# Side-chain swaps in a nanobody against a Hymenobacter YcxB family protein

The starting design was a nanobody (VHH) modelled against a YcxB family protein from Hymenobacter, engaging it through all three CDR loops and part of the framework.

Target sequence: MRWLLWGWAAVLPLTLLLPPLHLGWLLPVYYLAVFGPLVFYSALLRQPAWVQVDPDCITWANPADGPVVGYQFADLRAYRFEWTKNDNKLLLYPREGAKIVLSGRFHKEFWTMEEAFKQAIRRYNQAHPGAEIAQEPDALEKYFTSPLATKVLWALLALGAAAVAWGISHDAPGPAYLPLLLIGLPYLLVWANFYYERP

Starting nanobody: QVQLVESGGGLVQAGDSLRLSCAASGRPLIARALGWFRQAPGKERERVASIDGFDGSTDYADSVKGRFTISRDNAKRTLYLQMNTLKPEDTAVYYCAALSLSYRTYWGQGTQVTVSS

Numbering is sequential along each chain, and residues belong to the nanobody unless marked as the target's. Ala33, Phe37 and Leu99 gathered around target Trp83, on a strand, while Ser50, Ser57 and Asp59 of CDR2 met target Lys85 in the adjoining loop. Ile30 and Leu101 lay against the target helix bearing Asn193, Phe194 and Glu197, with CDR3 hydrogen-bonding to that glutamate. Arg32 formed a salt bridge with target Asp138.

Nothing was measured in a laboratory: all structures and outcomes were computed. Each variant was made from, and compared with, the best design so far, called the reference.

1. Arg32Ser + Ser50His + Ser102Ile had a negative predicted effect. The swaps removed the charge that paired with target Asp138, along with serines that hydrogen-bonded to the target's Lys85 backbone and Glu197. Lost polar pairing may have mattered, but the variant could not be placed reliably, and no single swap could be blamed.

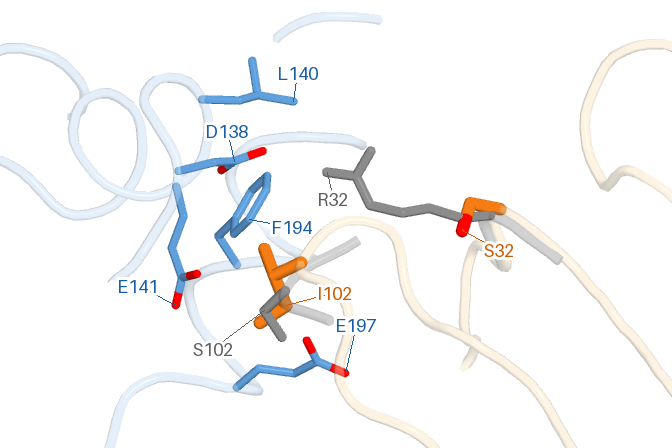
Ser102Ile and Arg32Ser are overlaid on the reference pose, with old side chains gray, new ones orange, and target residues including Asp138, Phe194 and Glu197 blue. Each close-up shows one of several predicted models, with close polar atoms joined by dashes; a bond that most other predictions lack is treated as absent in the text.

2. Leu29Arg + Leu101Tyr gave a poorer predicted binder. Leu29 in CDR1 had only grazed the target helix, whereas Leu101 in CDR3 rested against its Asn193 and Phe194. The new contacts were uncertain, though a larger, hydroxyl-tipped ring may have fitted that surface less well.

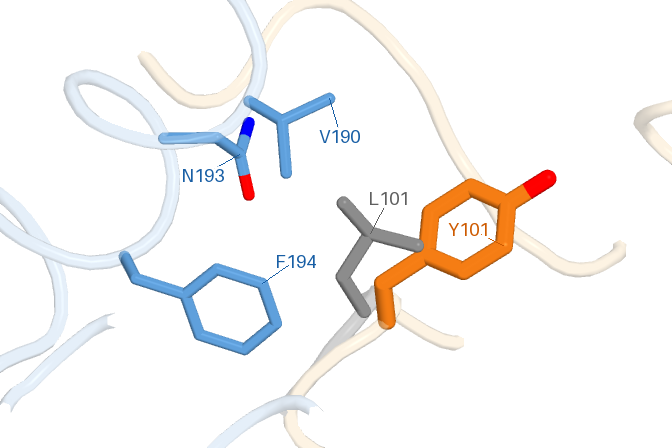
Leu101Tyr is overlaid on the reference pose beside target Val190, Asn193 and Phe194.

3. With Leu29Tyr + Ile30Met + Leu101Val, predicted affinity decreased. Both Ile30 and Leu101 had leaned on target Asn193. Methionine is more flexible than isoleucine and valine shorter than leucine, so packing along the helix may have loosened, although no dependable model confirmed this.

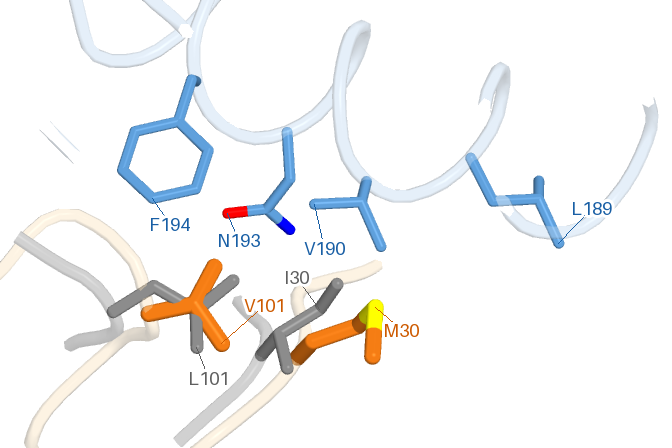
Leu101Val and Ile30Met appear with target Leu189, Val190, Asn193 and Phe194.

4. Ala33Glu + Leu99Met + Tyr103His was expected to hurt. Ala33 in CDR1 and Leu99 in CDR3 had contacted target Trp83, while Tyr103 lay against target Glu82 and Asp138. The variant's position was unresolved, but burying a carboxylate beside the tryptophan would plausibly be costly.

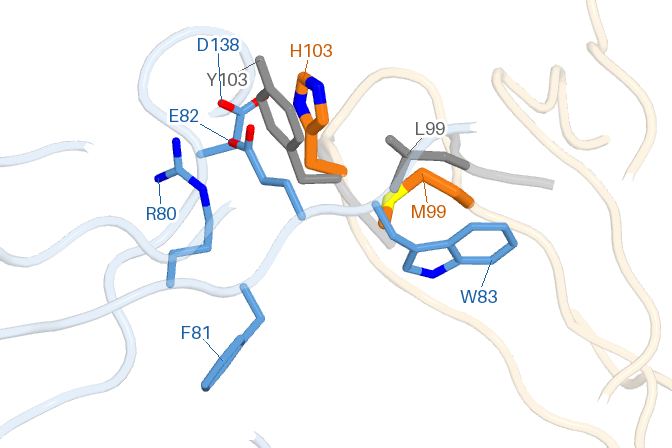
Tyr103His and Leu99Met are shown near target Glu82, Trp83 and Asp138.

5. The predicted effect of Ile30Leu + Ser102Trp was negative. The first swap only rearranged a nonpolar side chain beside target Asn193. The second put a bulky indole where a small serine had touched target Phe194 and hydrogen-bonded to target Glu197. That seemed the likelier cause, though the new geometry was uncertain.

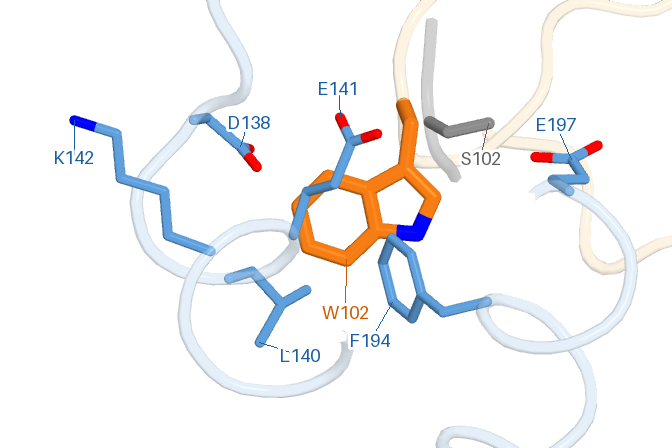
Ser102Trp is superimposed on the reference pose near target Leu140, Glu141, Phe194 and Glu197.

6. Ser50Gly + Ala97Thr decreased predicted affinity. Glycine left no side chain at position 50 to rest on target Lys85, and threonine added bulk and polarity at the base of CDR3, where Ala97 had just reached target Trp83. With no trustworthy placement, either explanation remained possible.

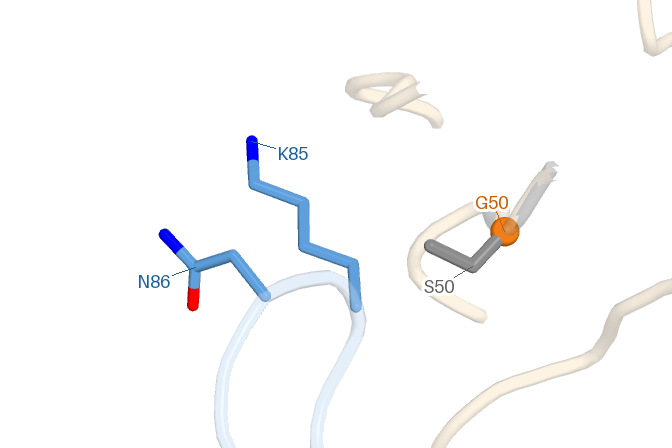
Ser50Gly is overlaid on the reference pose beside target Lys85 and Asn86.

7. Ala33Leu + Leu99Glu made a poorer predicted binder. Both original residues had contacted target Trp83, with Ala33 also meeting target Thr84. Leucine may have been too large for the alanine's space, or glutamate unsuited to covering an aromatic ring. The model was too uncertain to distinguish these.

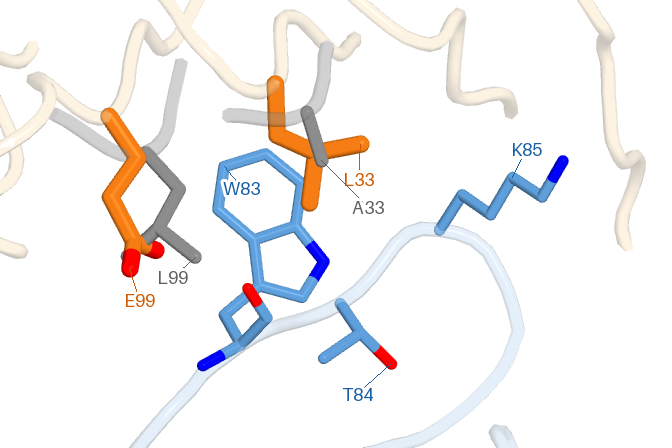
Ala33Leu and Leu99Glu are drawn with target Trp83, Thr84 and Lys85.

8. Leu34Ser + Tyr103Gly left predicted affinity about unchanged. Position 34 only brushed target Trp83 before and after. Glycine gave up the tyrosine's contacts with target Glu82 and Asp138 and scarcely reached target Arg80. Elsewhere, Arg45 gained packing against target Trp111, while Arg32 approached the like charge of target Arg80. The ring thus seemed dispensable here, unless gains offset its loss. The starting design remained the reference.

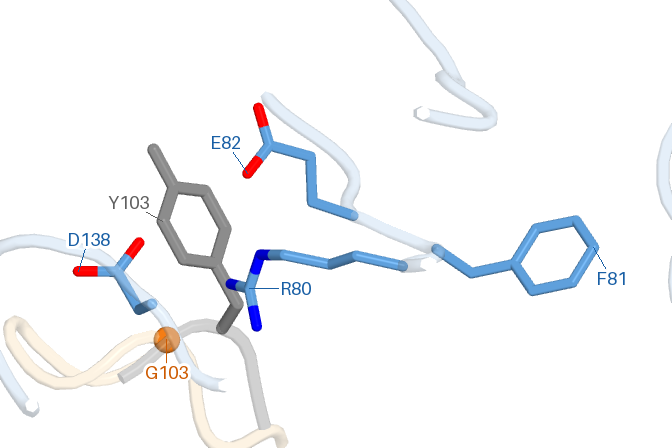
Tyr103Gly is shown with target Arg80, Phe81, Glu82 and Asp138.

9. Arg32Tyr + Ser50Leu + Asp59Trp was expected to hurt. Tyrosine could not reproduce the salt bridge to target Asp138, and tryptophan replaced a small acidic residue beside target Lys85 and Asn86. Leucine added further bulk near that lysine. Lost charge pairing or crowding could explain the result, but the new contacts could not be assigned.

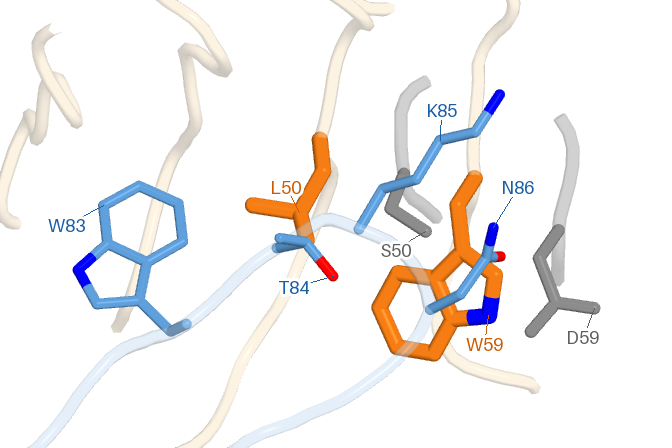
Ser50Leu and Asp59Trp appear beside target Trp83, Thr84, Lys85 and Asn86.

10. Predicted affinity decreased with Leu29Lys + Arg32Lys + Leu101Val. Lysine kept the positive charge facing target Asp138 but lacked arginine's broad hydrogen-bonding group. Valine again shortened the side chain against target Asn193 and Phe194, and peripheral position 29 gained a charge. No convincing arrangement emerged to separate these effects.

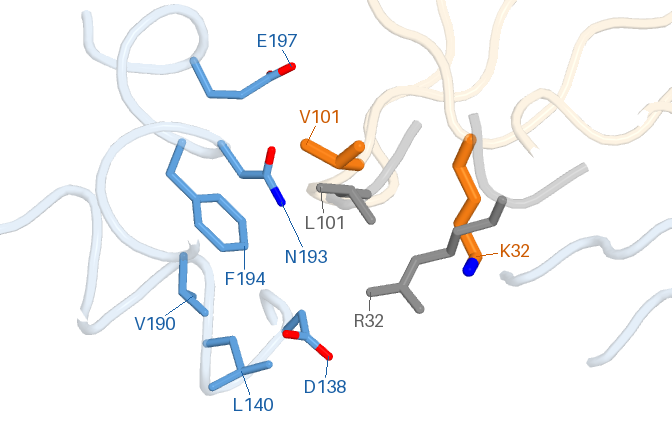
Leu101Val and Arg32Lys are drawn near target Asp138, Asn193 and Phe194.

11. Leu29Thr + Gly35Val had a negative predicted effect. These CDR1 residues had made only glancing contact, Leu29 with target Asn193 and Glu197 and Gly35 with target Trp83. Those contacts did not explain the result, and the new ones were uncertain. Position 35 may simply have lacked room for a side chain.

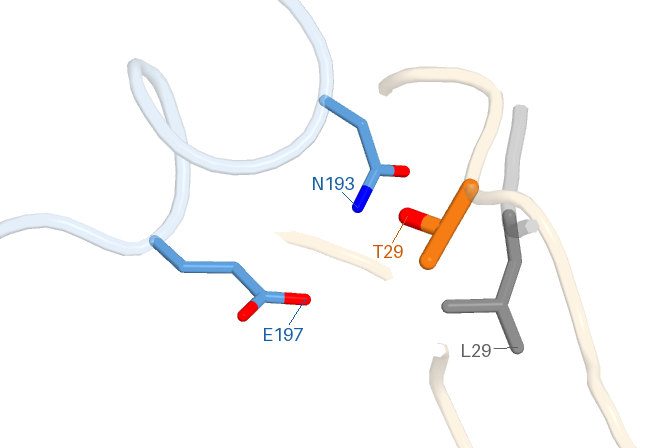
Leu29Thr is shown beside target Asn193 and Glu197.

12. Leu101Phe + Tyr103His yielded a poorer predicted binder. Phenylalanine kept the residue facing target Asn193 and Phe194 nonpolar but changed its shape, while histidine shrank the ring beside target Glu82 and Asp138. Since variant 8 had tolerated losing that ring, position 101 was the stronger suspect, though no reliable structure supported the inference.

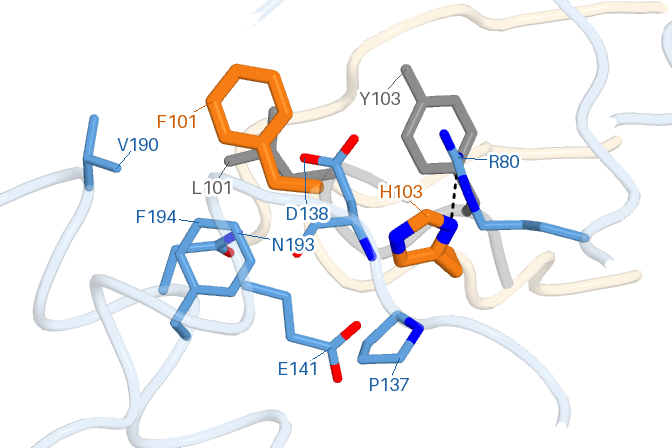
Tyr103His and Leu101Phe appear with target Arg80, Asp138, Asn193 and Phe194.

13. With Ile30Leu + Ala33Val, predicted affinity increased greatly. Ile30 had rested only on target Asn193, whereas Leu30 also reached target Leu189 and Val190 and made a backbone hydrogen bond to the asparagine. Val33 kept alanine's contacts with target Trp83 and Thr84 and added target Lys85. Elsewhere, Glu44 met target Lys108, the Ser102 backbone hydrogen-bonded to target Gln135, and Tyr103 hydrogen-bonded to target Asp138. Modest nonpolar changes in CDR1 appeared to improve the fit at two patches, but neither swap was tested alone, and Ile30Leu had also been in the poorer variant 5. Both were carried forward in the new reference.

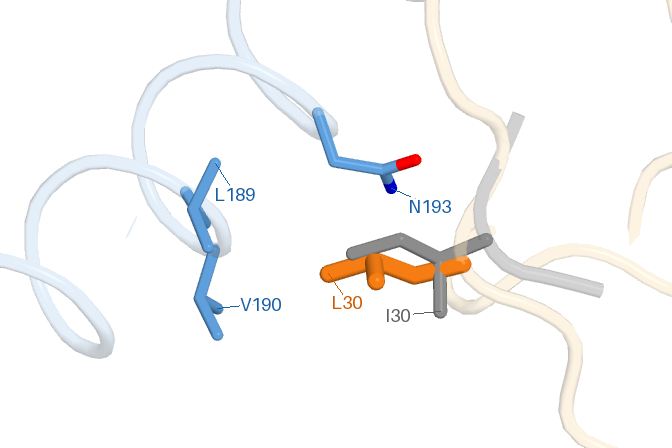
Ile30Leu is drawn with target Leu189, Val190 and Asn193.

14. The predicted effect of Gly35Phe + Leu101Pro + Tyr103Gly was strongly negative. In the reference, Leu101 touched target Phe194, and Tyr103 lay across target Arg80, Glu82 and Asp138. Proline restricts a backbone and glycine loosens it, so CDR3 may have changed shape, while phenylalanine may have crowded target Trp83. How the variant sat remained unclear.

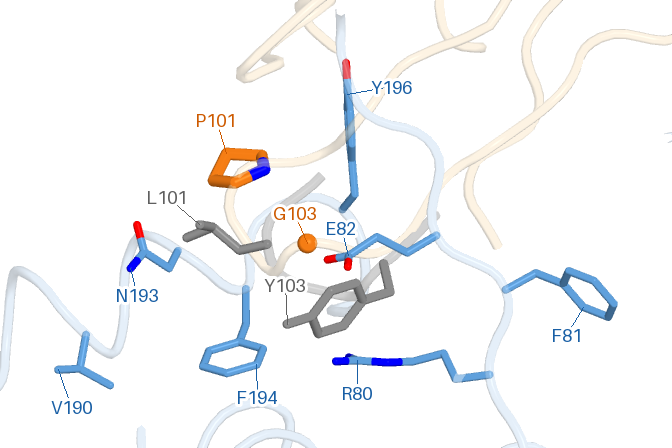
Tyr103Gly and Leu101Pro are shown near target Arg80, Glu82, Asn193 and Phe194.

15. Arg27Leu + Leu29Phe + Ser50Ile gave a better predicted binder. Position 27 lost its contact with target Tyr196 and its salt bridge to target Glu197, finding no stable replacement. Phe29 settled against target Leu189, where leucine had only skimmed the helix. Ile50 gave up the hydrogen bond to the backbone of target Lys85 but stayed against that residue, whose long hydrocarbon stem can suit a nonpolar partner. Pro28 gained contact with target Asn193, and new hydrogen bonds joined Arg47 to the target's Thr84 backbone and the Tyr103 backbone to target Gln135. Glu44 no longer sat near the like charge of target Glu109, while Val33 lost target Thr84 and Lys85. The gains apparently outweighed the losses, though credit could not be divided. All three swaps entered the reference.

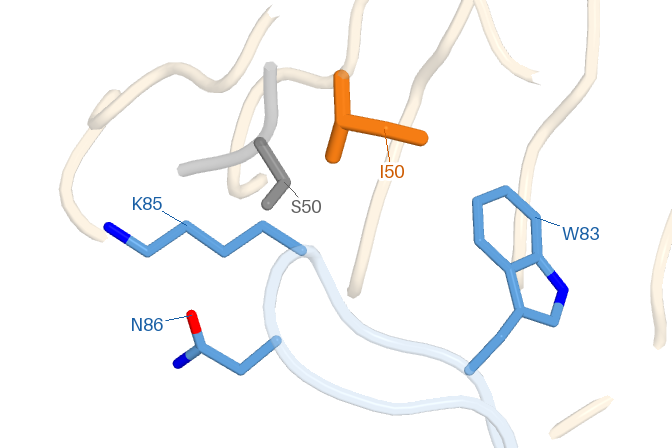
Ser50Ile appears beside target Trp83, Lys85 and Asn86.

16. Leu101Ile + Ser102His decreased predicted affinity sharply. Leu101 had lain against target Asn193 and Phe194, and Ser102 had hydrogen-bonded to target Glu197 and, through its backbone, target Gln135. Isoleucine branches closer to the backbone and histidine is much larger than serine, so a snug fit may have been disrupted. The variant could not be positioned with confidence.

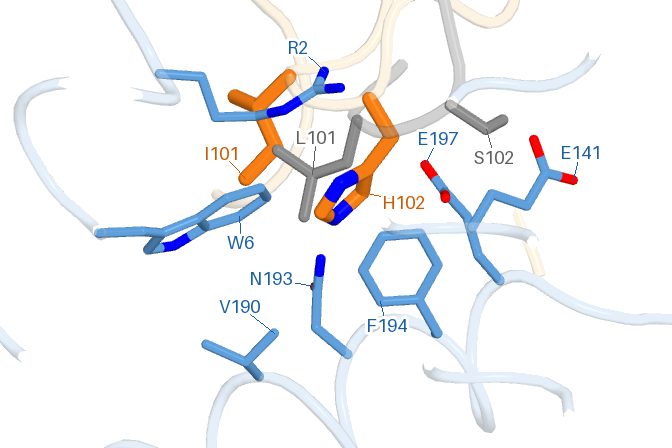
Ser102His and Leu101Ile are drawn near target Glu141, Asn193, Phe194 and Glu197.

17. Gly26Asp + Leu99Ile + Tyr106Trp was expected to hurt considerably. Gly26 had lightly touched target Tyr196, Leu99 had rested on target Trp83, and Tyr106 had both lain against and hydrogen-bonded to target Glu197. The added charge, altered branching or missing hydroxyl could each have contributed, and the new contacts were unresolved. The reference was retained.

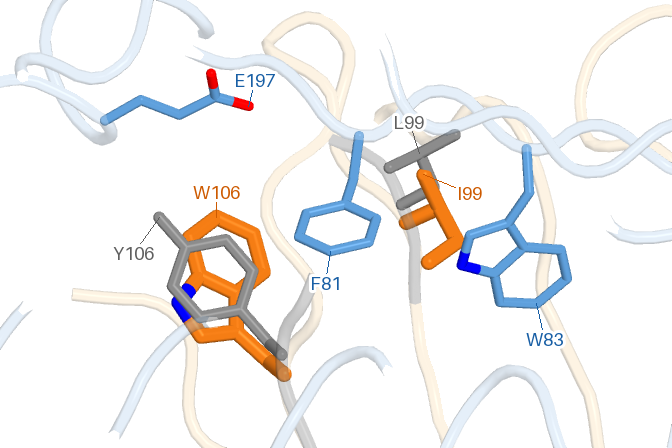
Leu99Ile and Tyr106Trp are shown with target Phe81, Trp83 and Glu197.

The best design overall was variant 15, carrying Arg27Leu + Leu29Phe + Ile30Leu + Ala33Val + Ser50Ile. It was a far better predicted binder than the start, with an interface modelled at moderate confidence.

Final nanobody: QVQLVESGGGLVQAGDSLRLSCAASGLPFLARVLGWFRQAPGKERERVAIIDGFDGSTDYADSVKGRFTISRDNAKRTLYLQMNTLKPEDTAVYYCAALSLSYRTYWGQGTQVTVSS

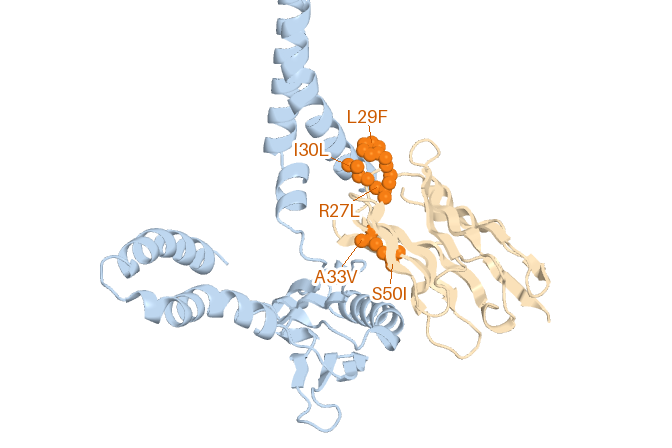
The final complex is shown with the target pale blue, the nanobody pale orange, and side chains that differ from the start as orange spheres.

Against this target, the predictions favored closely fitted nonpolar side chains: Phe29, Leu30 and Leu101 along the target helix from Leu189 to Phe194, Val33, Phe37 and Leu99 around target Trp83, and Ile50 beside target Lys85. The favored designs also kept Trp107 against target Trp111, Arg32 paired with target Asp138, Arg47 and Ser57 hydrogen-bonded to the target's Lys85 loop, and the hydroxyl-bearing Ser100, Ser102 and Tyr106 around target Glu197. The salt bridge from position 27 and the hydrogen bond from position 50 could be given up.

The predictions disfavored every variant that replaced Arg32, Leu99 or Leu101, even conservatively, enlarged Gly35 or Ser102, or put glutamate beside target Trp83. Because swaps always came in groups, these are patterns rather than isolated effects. Together they favored preserving the CDR3 contacts with target Trp83, Phe194 and Glu197 while refining nonpolar packing from CDR1 and CDR2.